Student: The target is a YcgN family cysteine cluster protein from Shewanella.
Target sequence: MNFWQTTALEDMTNAQWESLCDGCGKCCLNKIIDDETEALYYTNAACHLLDDETCQCKRYSDRFKYVPECTAISLANLPELTWLPESCAYRRLYVGRDLPHWHPLITGSKDEMHKIGISVKGKTVNEMKVRYLEDNIVLWPLQDFD
Starting minibinder sequence: MIEKIIKLLENAEIAGVEEFENYYILSLRTARGGIIQIPLSKKAMKKVEKKSLKEALPVLSEEVREILDKYPSR

Structure prediction before any mutation:
């Protein structure tokens, strides 16, 4: 049995906690909140620090210096991050679900995640080039393929 | 927002299709130059291939509603 099945979230080491991130890049997408319904929609307008070929932040260690509004996922704030996609390990474990079958911890690499289209790899536009966010709404980030 | 998305699709043009193992992503260029992307199952893709956007719009609208109903945000 693997640590995410036997270790409570509050008992995980920092290394274990960080390894739960699949590296999908969905958190780096700009989002729209509908004023009337409060519904949240993803766009393909990505944070300018995202390398969409690798799905990695170019400035991860000091990203808050450059993007103060960036989110660090912690156990303390996780209940408030209702916008996390169904595919996100943090959301799944918080609500008592297991990791999806394509997760890099299960398959040994990010290759399956990219192949089935979970990640943002090759599917983003730099946020600085987007004029109207609502014209860039994308629905594929909602899918988890599990 | 669903109605706003559908209105943007009414005035859009098909910009491309990307195939993944279990589904497709249909890209539509809006009148203002943006790109909206809708995932389509293989079954849904068969219903819209060889159709104009106008003919495909009812299928696309159904797919948008089904996705949003399955994955409600907030």
């Amino acid at each position: 049995m693997n640590f995410w099945q036997t270790t409570a979230l509050e008992d995980m080491t920092n290394a274990q906690w960080e390894s739960l991130c699949d590296g999908c890049g969905k958190c780096c997408l700009n989002k729209i909140i509908d004023d009337e319904t409060e519904a949240l929609y993803y766009t393909n307008a990505a944070c300018h620090l995202l390398d969409d070929e690798t799905c990695q932040c170019k400035r991860y260690s000091d990203r808050f210096k450059y993007v103060p509004e960036c989110t660090a996922i912690s156990l303390a704030n996780l209940p408030e991050l209702t916008w996390l996609p169904e595919s996100c390990a943090y959301r799944r474990l918080y609500v008592g679900r297991d990791l999806p079958h394509w997760h890099p911890l299960i398959t040994g690499s990010k290759d399956e995640m990219h192949k089935i289209g979970i990640s943002v790899k090759g599917k983003t536009v730099n946020e600085m080039k987007v004029r109207y966010l609502e014209d860039n709404i994308v629905l594929w980030p909602l899918q988890d393929f599990d | 927002m669903i109605e706003k998305i559908i209105k943007l699709l009414e005035n859009a043009e098909i910009a491309g299709v990307e195939e993944f193992e279990n589904y497709y992503i249909l890209s539509l260029r809006t009148a203002r130059g943006g790109i909206i992307q809708i995932p389509l199952s293989k079954k849904a893709m068969k219903k819209v291939e060889k159709k104009s956007l106008k003919e495909a719009l009812p299928v696309l609208s159904e797919e948008v509603r089904e996705i949003l109903d399955k994955y409600p945000s907030r």
Structures and outcomes alike are computed, not measured: each change is judged by how a structure prediction model rates the resulting interface.
Take lysine in place of Leu8 first. Leu8 sits on the binder's first helix, against the target's Asp135. What does the substitution do?

Tutor: Very little: predicted affinity is about the same, so the starting design remains the best design so far. Lys8 forms a salt bridge with the target's Asp135 and also lies against Glu134. A positive charge suits these acidic residues, yet the contacts don't explain why it brings no gain.

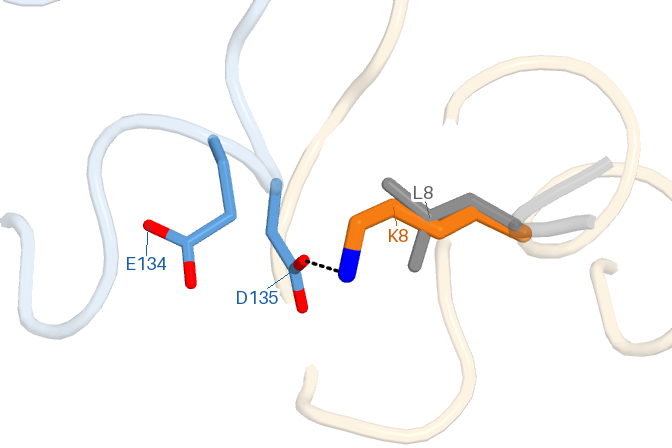
Lysine in place of Leu8 near the target's Glu134 and Asp135, with the old side chain in gray, the new one in orange and the target's residues in blue. The close-ups each come from a single predicted structure, whose polar contacts are dashed; the description keeps to bonds found in a majority of the models.

Student: Next, three substitutions together: phenylalanine in place of Leu8, methionine in place of Phe20 and phenylalanine in place of Tyr23. Leu8 touches the target's Asp135. Phe20, on a strand, covers Ile116, Gly117 and Lys123, while Tyr23 hydrogen-bonds to the backbone of Gly117 and rests on Phe145.

Tutor: The trio is expected to leave affinity unchanged, and none of it is carried forward. Phe8 reaches Glu134 and Asp135, Met20 makes only slight contact, and Phe23 keeps Phe145 but has no hydroxyl to bond with Gly117. That hydrogen bond may matter little, though the three changes can't be separated.

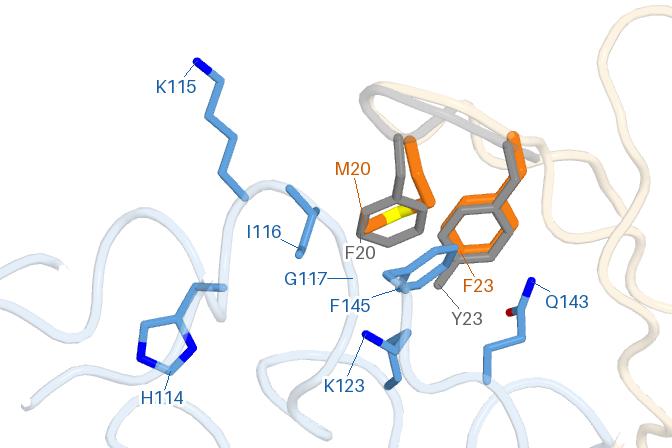
Phenylalanine in place of Tyr23 and methionine in place of Phe20, near target residues including Gly117, Lys123 and Phe145.

Student: What about arginine in place of Ile5, isoleucine in place of Val64 and lysine in place of Tyr71? Ile5 lies against the target's Tyr41 and Ile137, and Val64 against Leu139. Tyr71, on the third helix, touches Glu86, Leu142 and Gln143.

Tutor: This design is a much poorer predicted binder, so all three are dropped. Arg5 hydrogen-bonds to the backbone of Glu134 but loses Tyr41; Ile64 still meets Leu139; Lys71 bonds to the backbone of Leu40 and keeps only Leu142 from the old set. Charged side chains may fit poorly where Ile5 and Tyr71 had nonpolar neighbours, but nothing here isolates the culprit.

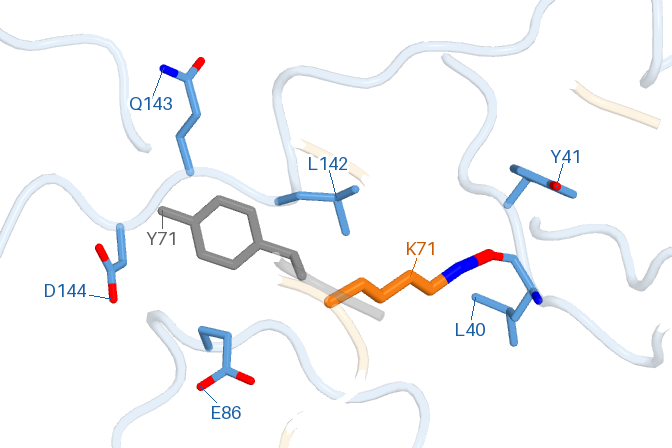
Lysine in place of Tyr71, near the target's Leu40, Glu86, Leu142 and Gln143.

Student: Now a single substitution: threonine in place of Pro39. That proline ends a strand and rests on the target's Leu139, Trp140 and Gln143.

Tutor: It is expected to reduce affinity sharply, and the proline stays. The model no longer settles on a way for the binder to dock, so there are no new contacts to trust. Threonine's polar hydroxyl may be a poor match for the largely nonpolar surface there.

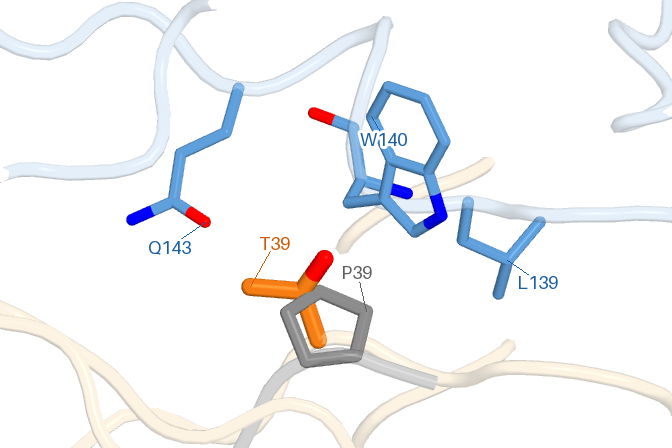
Threonine in place of Pro39, near the target's Leu139, Trp140 and Gln143.

Student: And lysine in place of Ser73? The serine is near the end of the third helix, only grazing the target's Ala39 and Leu40.

Tutor: Here predicted affinity is higher, and Lys73 joins the best design so far. It lies against Ala39. Nearby, the binder's Arg74 gains a backbone-to-backbone hydrogen bond with the target's Glu38, and Leu68 now reaches Leu139. The longer side chain probably covers more of the target than serine could.

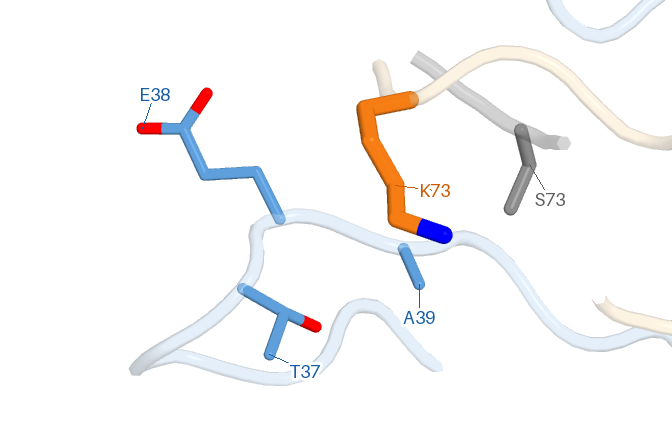
Lysine in place of Ser73, near the target's Thr37, Glu38 and Ala39, with the old binder laid onto the new pose.

Student: With Lys73 in place, consider threonine instead of Arg32. The arginine, in a loop, forms salt bridges with the target's Glu134 and Asp135 and also touches Tyr132.

Tutor: The result is a much weaker expected binder, so Arg32 is kept. Thr32 hydrogen-bonds to Asp135 but can't form either salt bridge. Losing a positive charge opposite two acids is the likely reason.

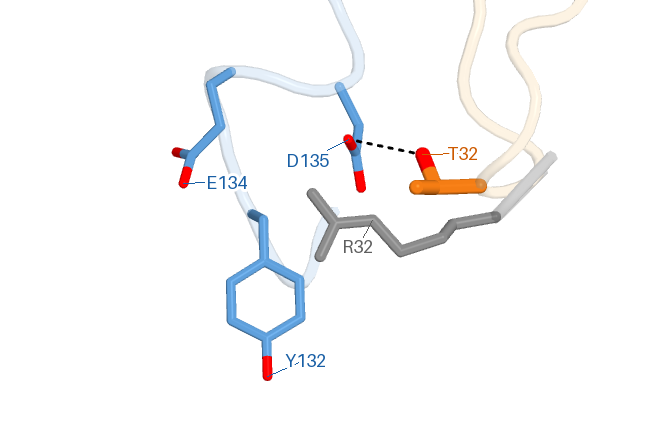
Threonine in place of Arg32, near the target's Tyr132, Glu134 and Asp135.

Student: Another set of three: methionine in place of Tyr23, valine in place of Ile35 and valine in place of Pro39. Tyr23 has its hydrogen bond to the backbone of Gly117 and its contact with Phe145. Ile35's backbone bonds to the target's Asn44 and Asp135, and Pro39 covers Leu139, Trp140 and Gln143.

Tutor: Predicted affinity barely moves, and the best design so far is unchanged. Met23 touches Gly117 and Phe145, Val35 keeps the backbone bond to Asp135 but not the one to Asn44, and Val39 meets all three of proline's old partners. Valine is about threonine's size but nonpolar, which fits the idea that polarity is the problem at position 39.

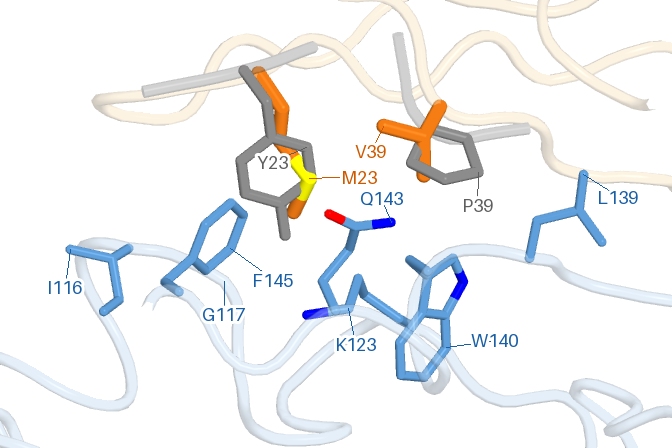
Methionine in place of Tyr23 and valine in place of Pro39, near target residues including Gly117, Phe145, Leu139 and Trp140.

Student: Does leucine in place of Ile5 matter? In the current best, Ile5 rests on the target's Ile137.

Tutor: Hardly: the design is an equally good predicted binder, and isoleucine stays. Leu5 makes the same contact with Ile137. The two side chains are alike in size and greasiness, so the match is unsurprising.

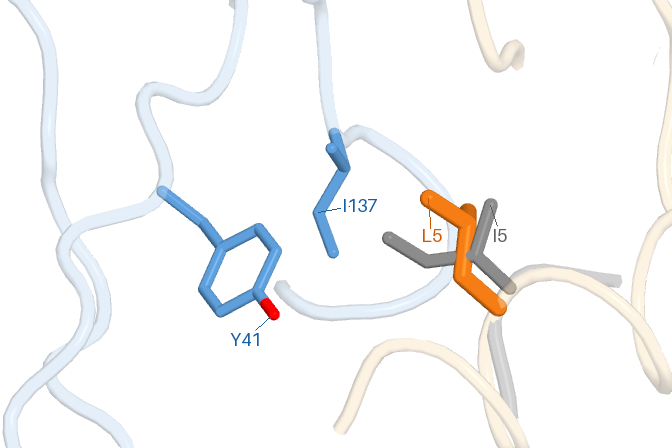
Leucine in place of Ile5, near the target's Tyr41 and Ile137.

Student: Then lysine in place of Gln37, in the middle of a strand. Gln37 pairs through its backbone with the target's Ile137 and Leu139, lies against Val138, and its side chain hydrogen-bonds to Trp140.

Tutor: Affinity is predicted to fall steeply, and Gln37 remains. The binder loses any well-defined docking position in the model. A likely cause is that a charged lysine can't replace glutamine's neutral, polar partnership with Trp140.

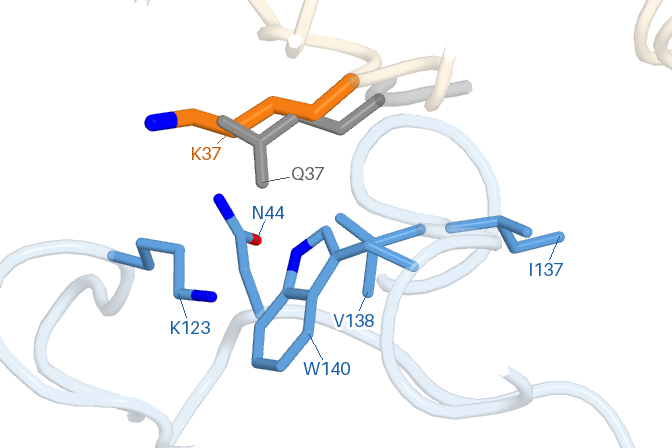
Lysine in place of Gln37, near the target's Asn44, Ile137, Val138 and Trp140.

Student: How about leucine in place of Glu21? This loop glutamate sits close to the target's Glu112, two like charges facing each other.

Tutor: No real change in predicted affinity, so the glutamate stays. Leu21 rests on Ile116, and the repulsion with Glu112 is gone. That looks favorable on paper; perhaps the clash was too weak to count for much.

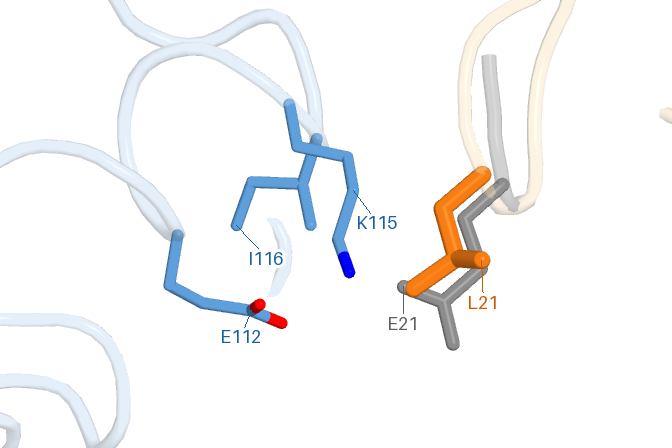
Leucine in place of Glu21, near the target's Glu112, Lys115 and Ile116.

Student: Three on the third helix: valine in place of Ile67, serine in place of Tyr71 and phenylalanine in place of Lys73. Ile67 touches the target's Leu139, Tyr71 touches Leu142, and Lys73 touches Ala39.

Tutor: Together they make a poorer predicted binder, and none is kept. Phe73 gathers several contacts, with Leu40, Tyr42, Trp83 and Leu142, while Val67 shifts to Leu142 and Ser71 still meets Leu142. The smaller side chains at 67 and 71 may cost more than Phe73 brings, but the trial can't show which change hurts.

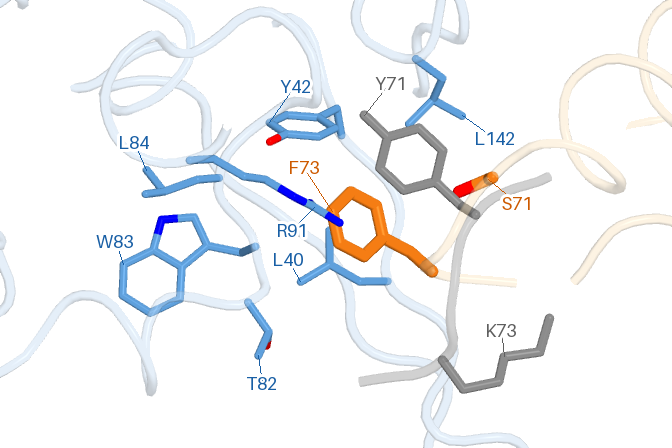
Phenylalanine in place of Lys73 and serine in place of Tyr71, near target residues including Leu40, Tyr42, Trp83 and Leu142.

Student: And tyrosine in place of Leu8, lysine in place of Glu21 and alanine in place of Val64? Leu8 lies on the target's Asp135, Glu21 faces Glu112, and Val64 rests on Leu139.

Tutor: That combination is expected to be a far weaker binder, and it is set aside. Tyr8 hydrogen-bonds to Asp135 and Lys21 forms a salt bridge with Glu112, both sensible contacts. Ala64 scarcely reaches Leu139, so a lost nonpolar contact is one suspect, though not an isolated one.

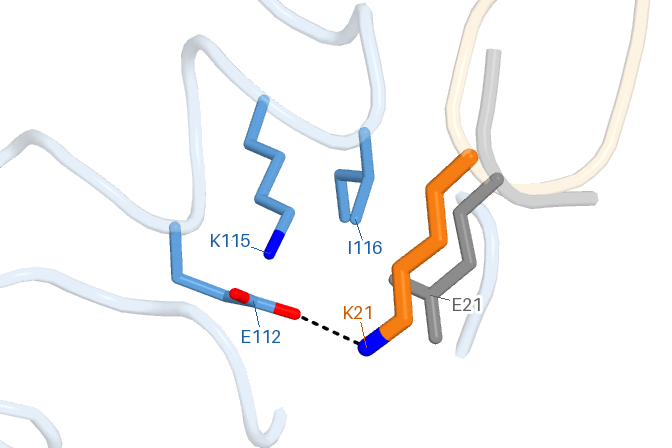
Lysine in place of Glu21, near the target's Glu112, Lys115 and Ile116.

Student: Next is tyrosine in place of Arg74, close to the binder's end. The arginine's backbone bonds to the backbone of the target's Glu38, and it also lies against that residue.

Tutor: Predicted affinity is lower, so the arginine stays. Tyr74 turns to Thr82 and Arg91, hydrogen-bonding to the latter, and the link to Glu38 disappears. The contacts don't clearly explain the drop, since the new ones look like a reasonable exchange.

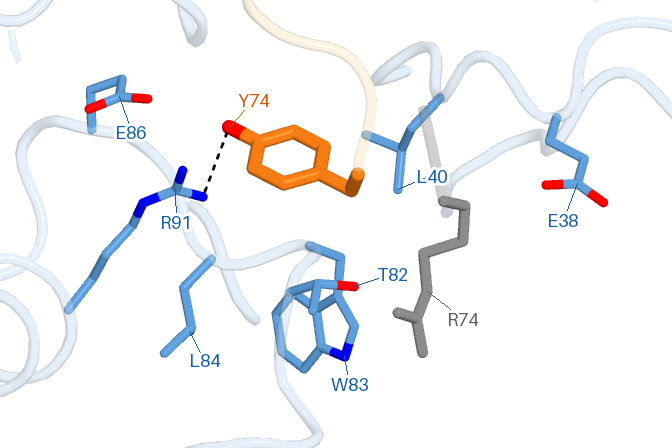
Tyrosine in place of Arg74, near target residues including Glu38, Thr82, Glu86 and Arg91.

Student: What follows from tyrosine in place of Arg32, alanine in place of Ile35 and alanine in place of Tyr71? Arg32 holds its salt bridges to the target's Glu134 and Asp135, Ile35 its backbone bonds to Asn44 and Asp135, and Tyr71 its contact with Leu142.

Tutor: The triple is a poorer predicted binder and goes no further. Tyr32 finds no lasting partner on the target, Ala35 pairs through its backbone with Asp135 and Ile137, and Ala71 only skims Leu142. The missing charge at 32 again seems a likely factor, but the two alanines may share the blame.

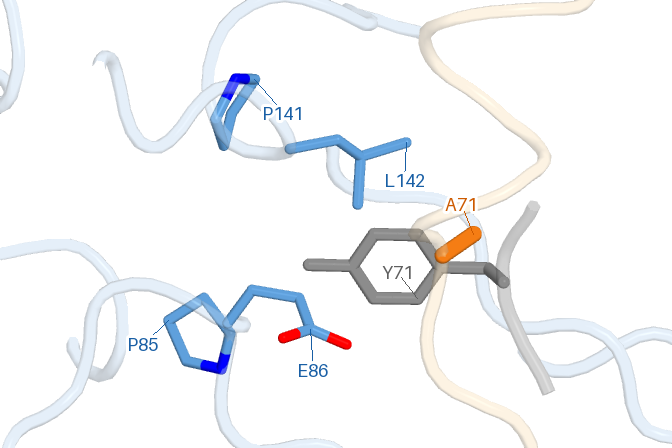
Alanine in place of Tyr71, near the target's Pro85, Glu86, Pro141 and Leu142.

Student: Consider tryptophan in place of Met1. The methionine's backbone bonds to the target's Asp34, and its side chain covers Asp34, Tyr41 and Ile137.

Tutor: It is expected to reduce affinity greatly, and Met1 is retained. Yet Trp1 touches more of the target: Ile32, Asp34, Tyr41, Glu134 and Ile137. The contact list therefore doesn't explain the loss; tryptophan's bulk may strain the fit around it.

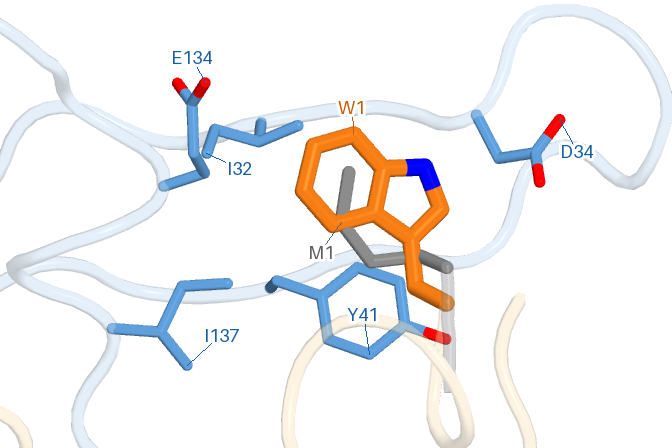
Tryptophan in place of Met1, near the target's Ile32, Asp34, Tyr41, Glu134 and Ile137.

Student: Now asparagine in place of Thr30, tryptophan in place of Val64 and phenylalanine in place of Tyr71. Thr30 hydrogen-bonds to the target's Asp135, Val64 lies on Leu139, and Tyr71 on Leu142.

Tutor: The model expects a much weaker binder, and the best design so far stands. Asn30 keeps the bond to Asp135, Trp64 still meets Leu139, and Phe71 touches Glu86 and Leu142. With the direct contacts mostly preserved, the cause is unclear; the large tryptophan may crowd its surroundings.

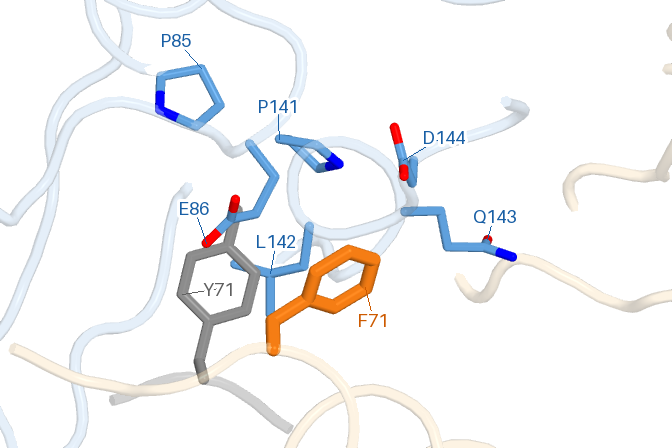
Phenylalanine in place of Tyr71, near target residues including Glu86, Leu142 and Gln143.

Student: Back to position 32, with glutamate in place of Arg32. The arginine still has its two salt bridges, to the target's Glu134 and Asp135.

Tutor: Predicted affinity is far lower, and Arg32 stays once more. Glu32 makes no stable contact with the target. Reversing the charge probably turns attraction to those acids into repulsion.

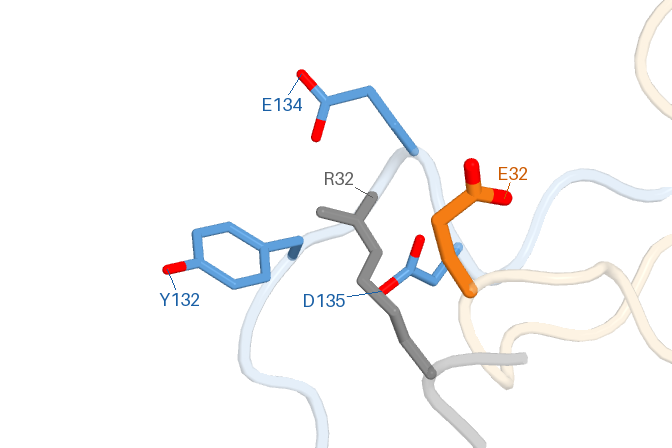
Glutamate in place of Arg32, near the target's Tyr132, Glu134 and Asp135.

Student: And glutamate in place of Pro72, on the third helix? The proline has no steady contact with the target.

Tutor: This one is a better predicted binder, and Glu72 is carried forward alongside Lys73. It hydrogen-bonds to the target's Tyr41 and lies against it, although it also comes near the like-charged Asp34. The new polar contact with Tyr41 plausibly outweighs that repulsion.

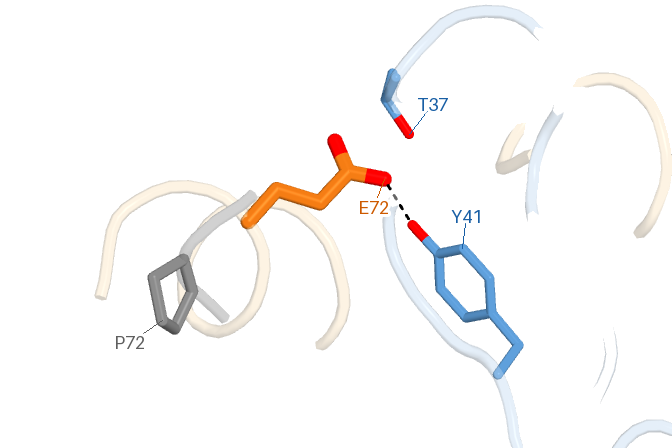
Glutamate in place of Pro72, near the target's Thr37 and Tyr41, with the old binder laid onto the new pose.

Student: From there, take alanine in place of Ile2, lysine in place of Leu8 and valine in place of Phe20. Ile2 has no steady target contact, Leu8 touches the target's Asp135, and Phe20 covers Ile116, Gly117 and Lys123.

Tutor: As a set they are expected to enhance affinity, and all three are adopted. Lys8 forms a salt bridge with Asp135 and lies against Glu134, while the binder's Lys4 gains one with Asp34. Ala2 still touches nothing, and Val20 makes only light contact. Added positive charge near acids may help, but the gain belongs to the set, not to any one member.

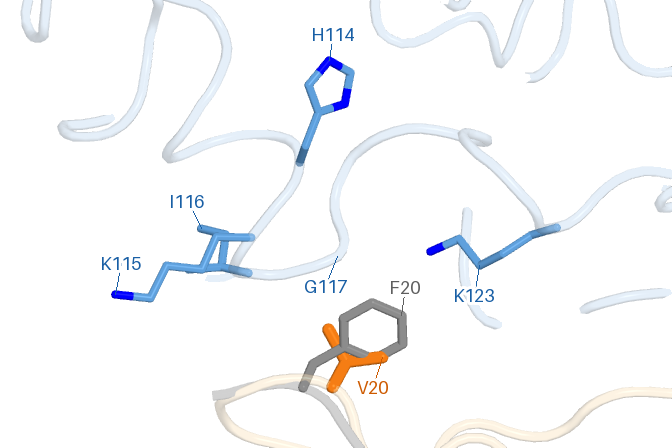
Valine in place of Phe20, near target residues including Ile116, Gly117 and Lys123.

Student: Which design is best overall, and what does this target want from a binder?

Tutor: The best is this last one, with Ala2, Lys8, Val20, Glu72 and Lys73, and it is a far better predicted binder than the starting design.
Final binder sequence: MAEKIIKKLENAEIAGVEEVENYYILSLRTARGGIIQIPLSKKAMKKVEKKSLKEALPVLSEEVREILDKYEKR

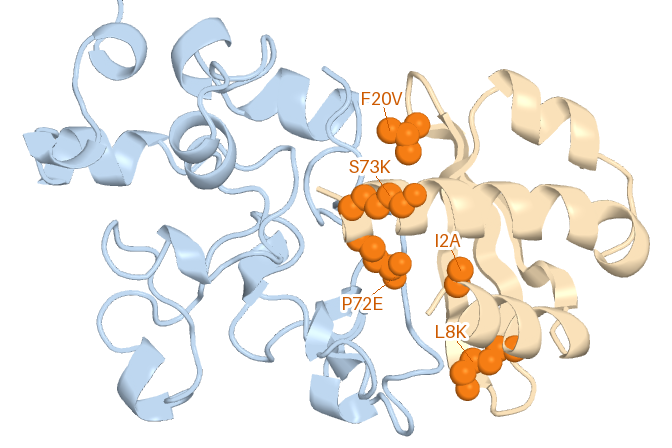
The whole final complex, with the target in pale blue, the binder in pale orange and the side chains that differ from the start as orange spheres.

Tutor: The predictions favor positive charge opposite the target's acidic stretch, Glu134 and Asp135. Arginine at binder position 32 matters most there: threonine and glutamate each fail badly alone, and tyrosine appears in a losing set. Lysine at 8 is neutral alone and part of a winning set.

They favor keeping Gln37, which pairs with the strand around Ile137 and Leu139 and bonds to Trp140; lysine there is very costly. Position 39 wants a nonpolar side chain, proline or valine, and not threonine. Position 5 accepts isoleucine or leucine, while arginine appears only in a losing set.

On the third helix, lysine at 73 and glutamate at 72 each help alone. Arg74 is better left than changed to tyrosine; in the final design it forms a salt bridge with the target's Glu86. Keeping Val64 and Tyr71 is the cautious choice, since every set that alters either does worse, though none proves which change is at fault.

Positions 20, 21 and 23 look more forgiving, though most of that evidence comes from combined changes. Finally, avoid tryptophan at position 1: more contacts don't guarantee a better predicted binder.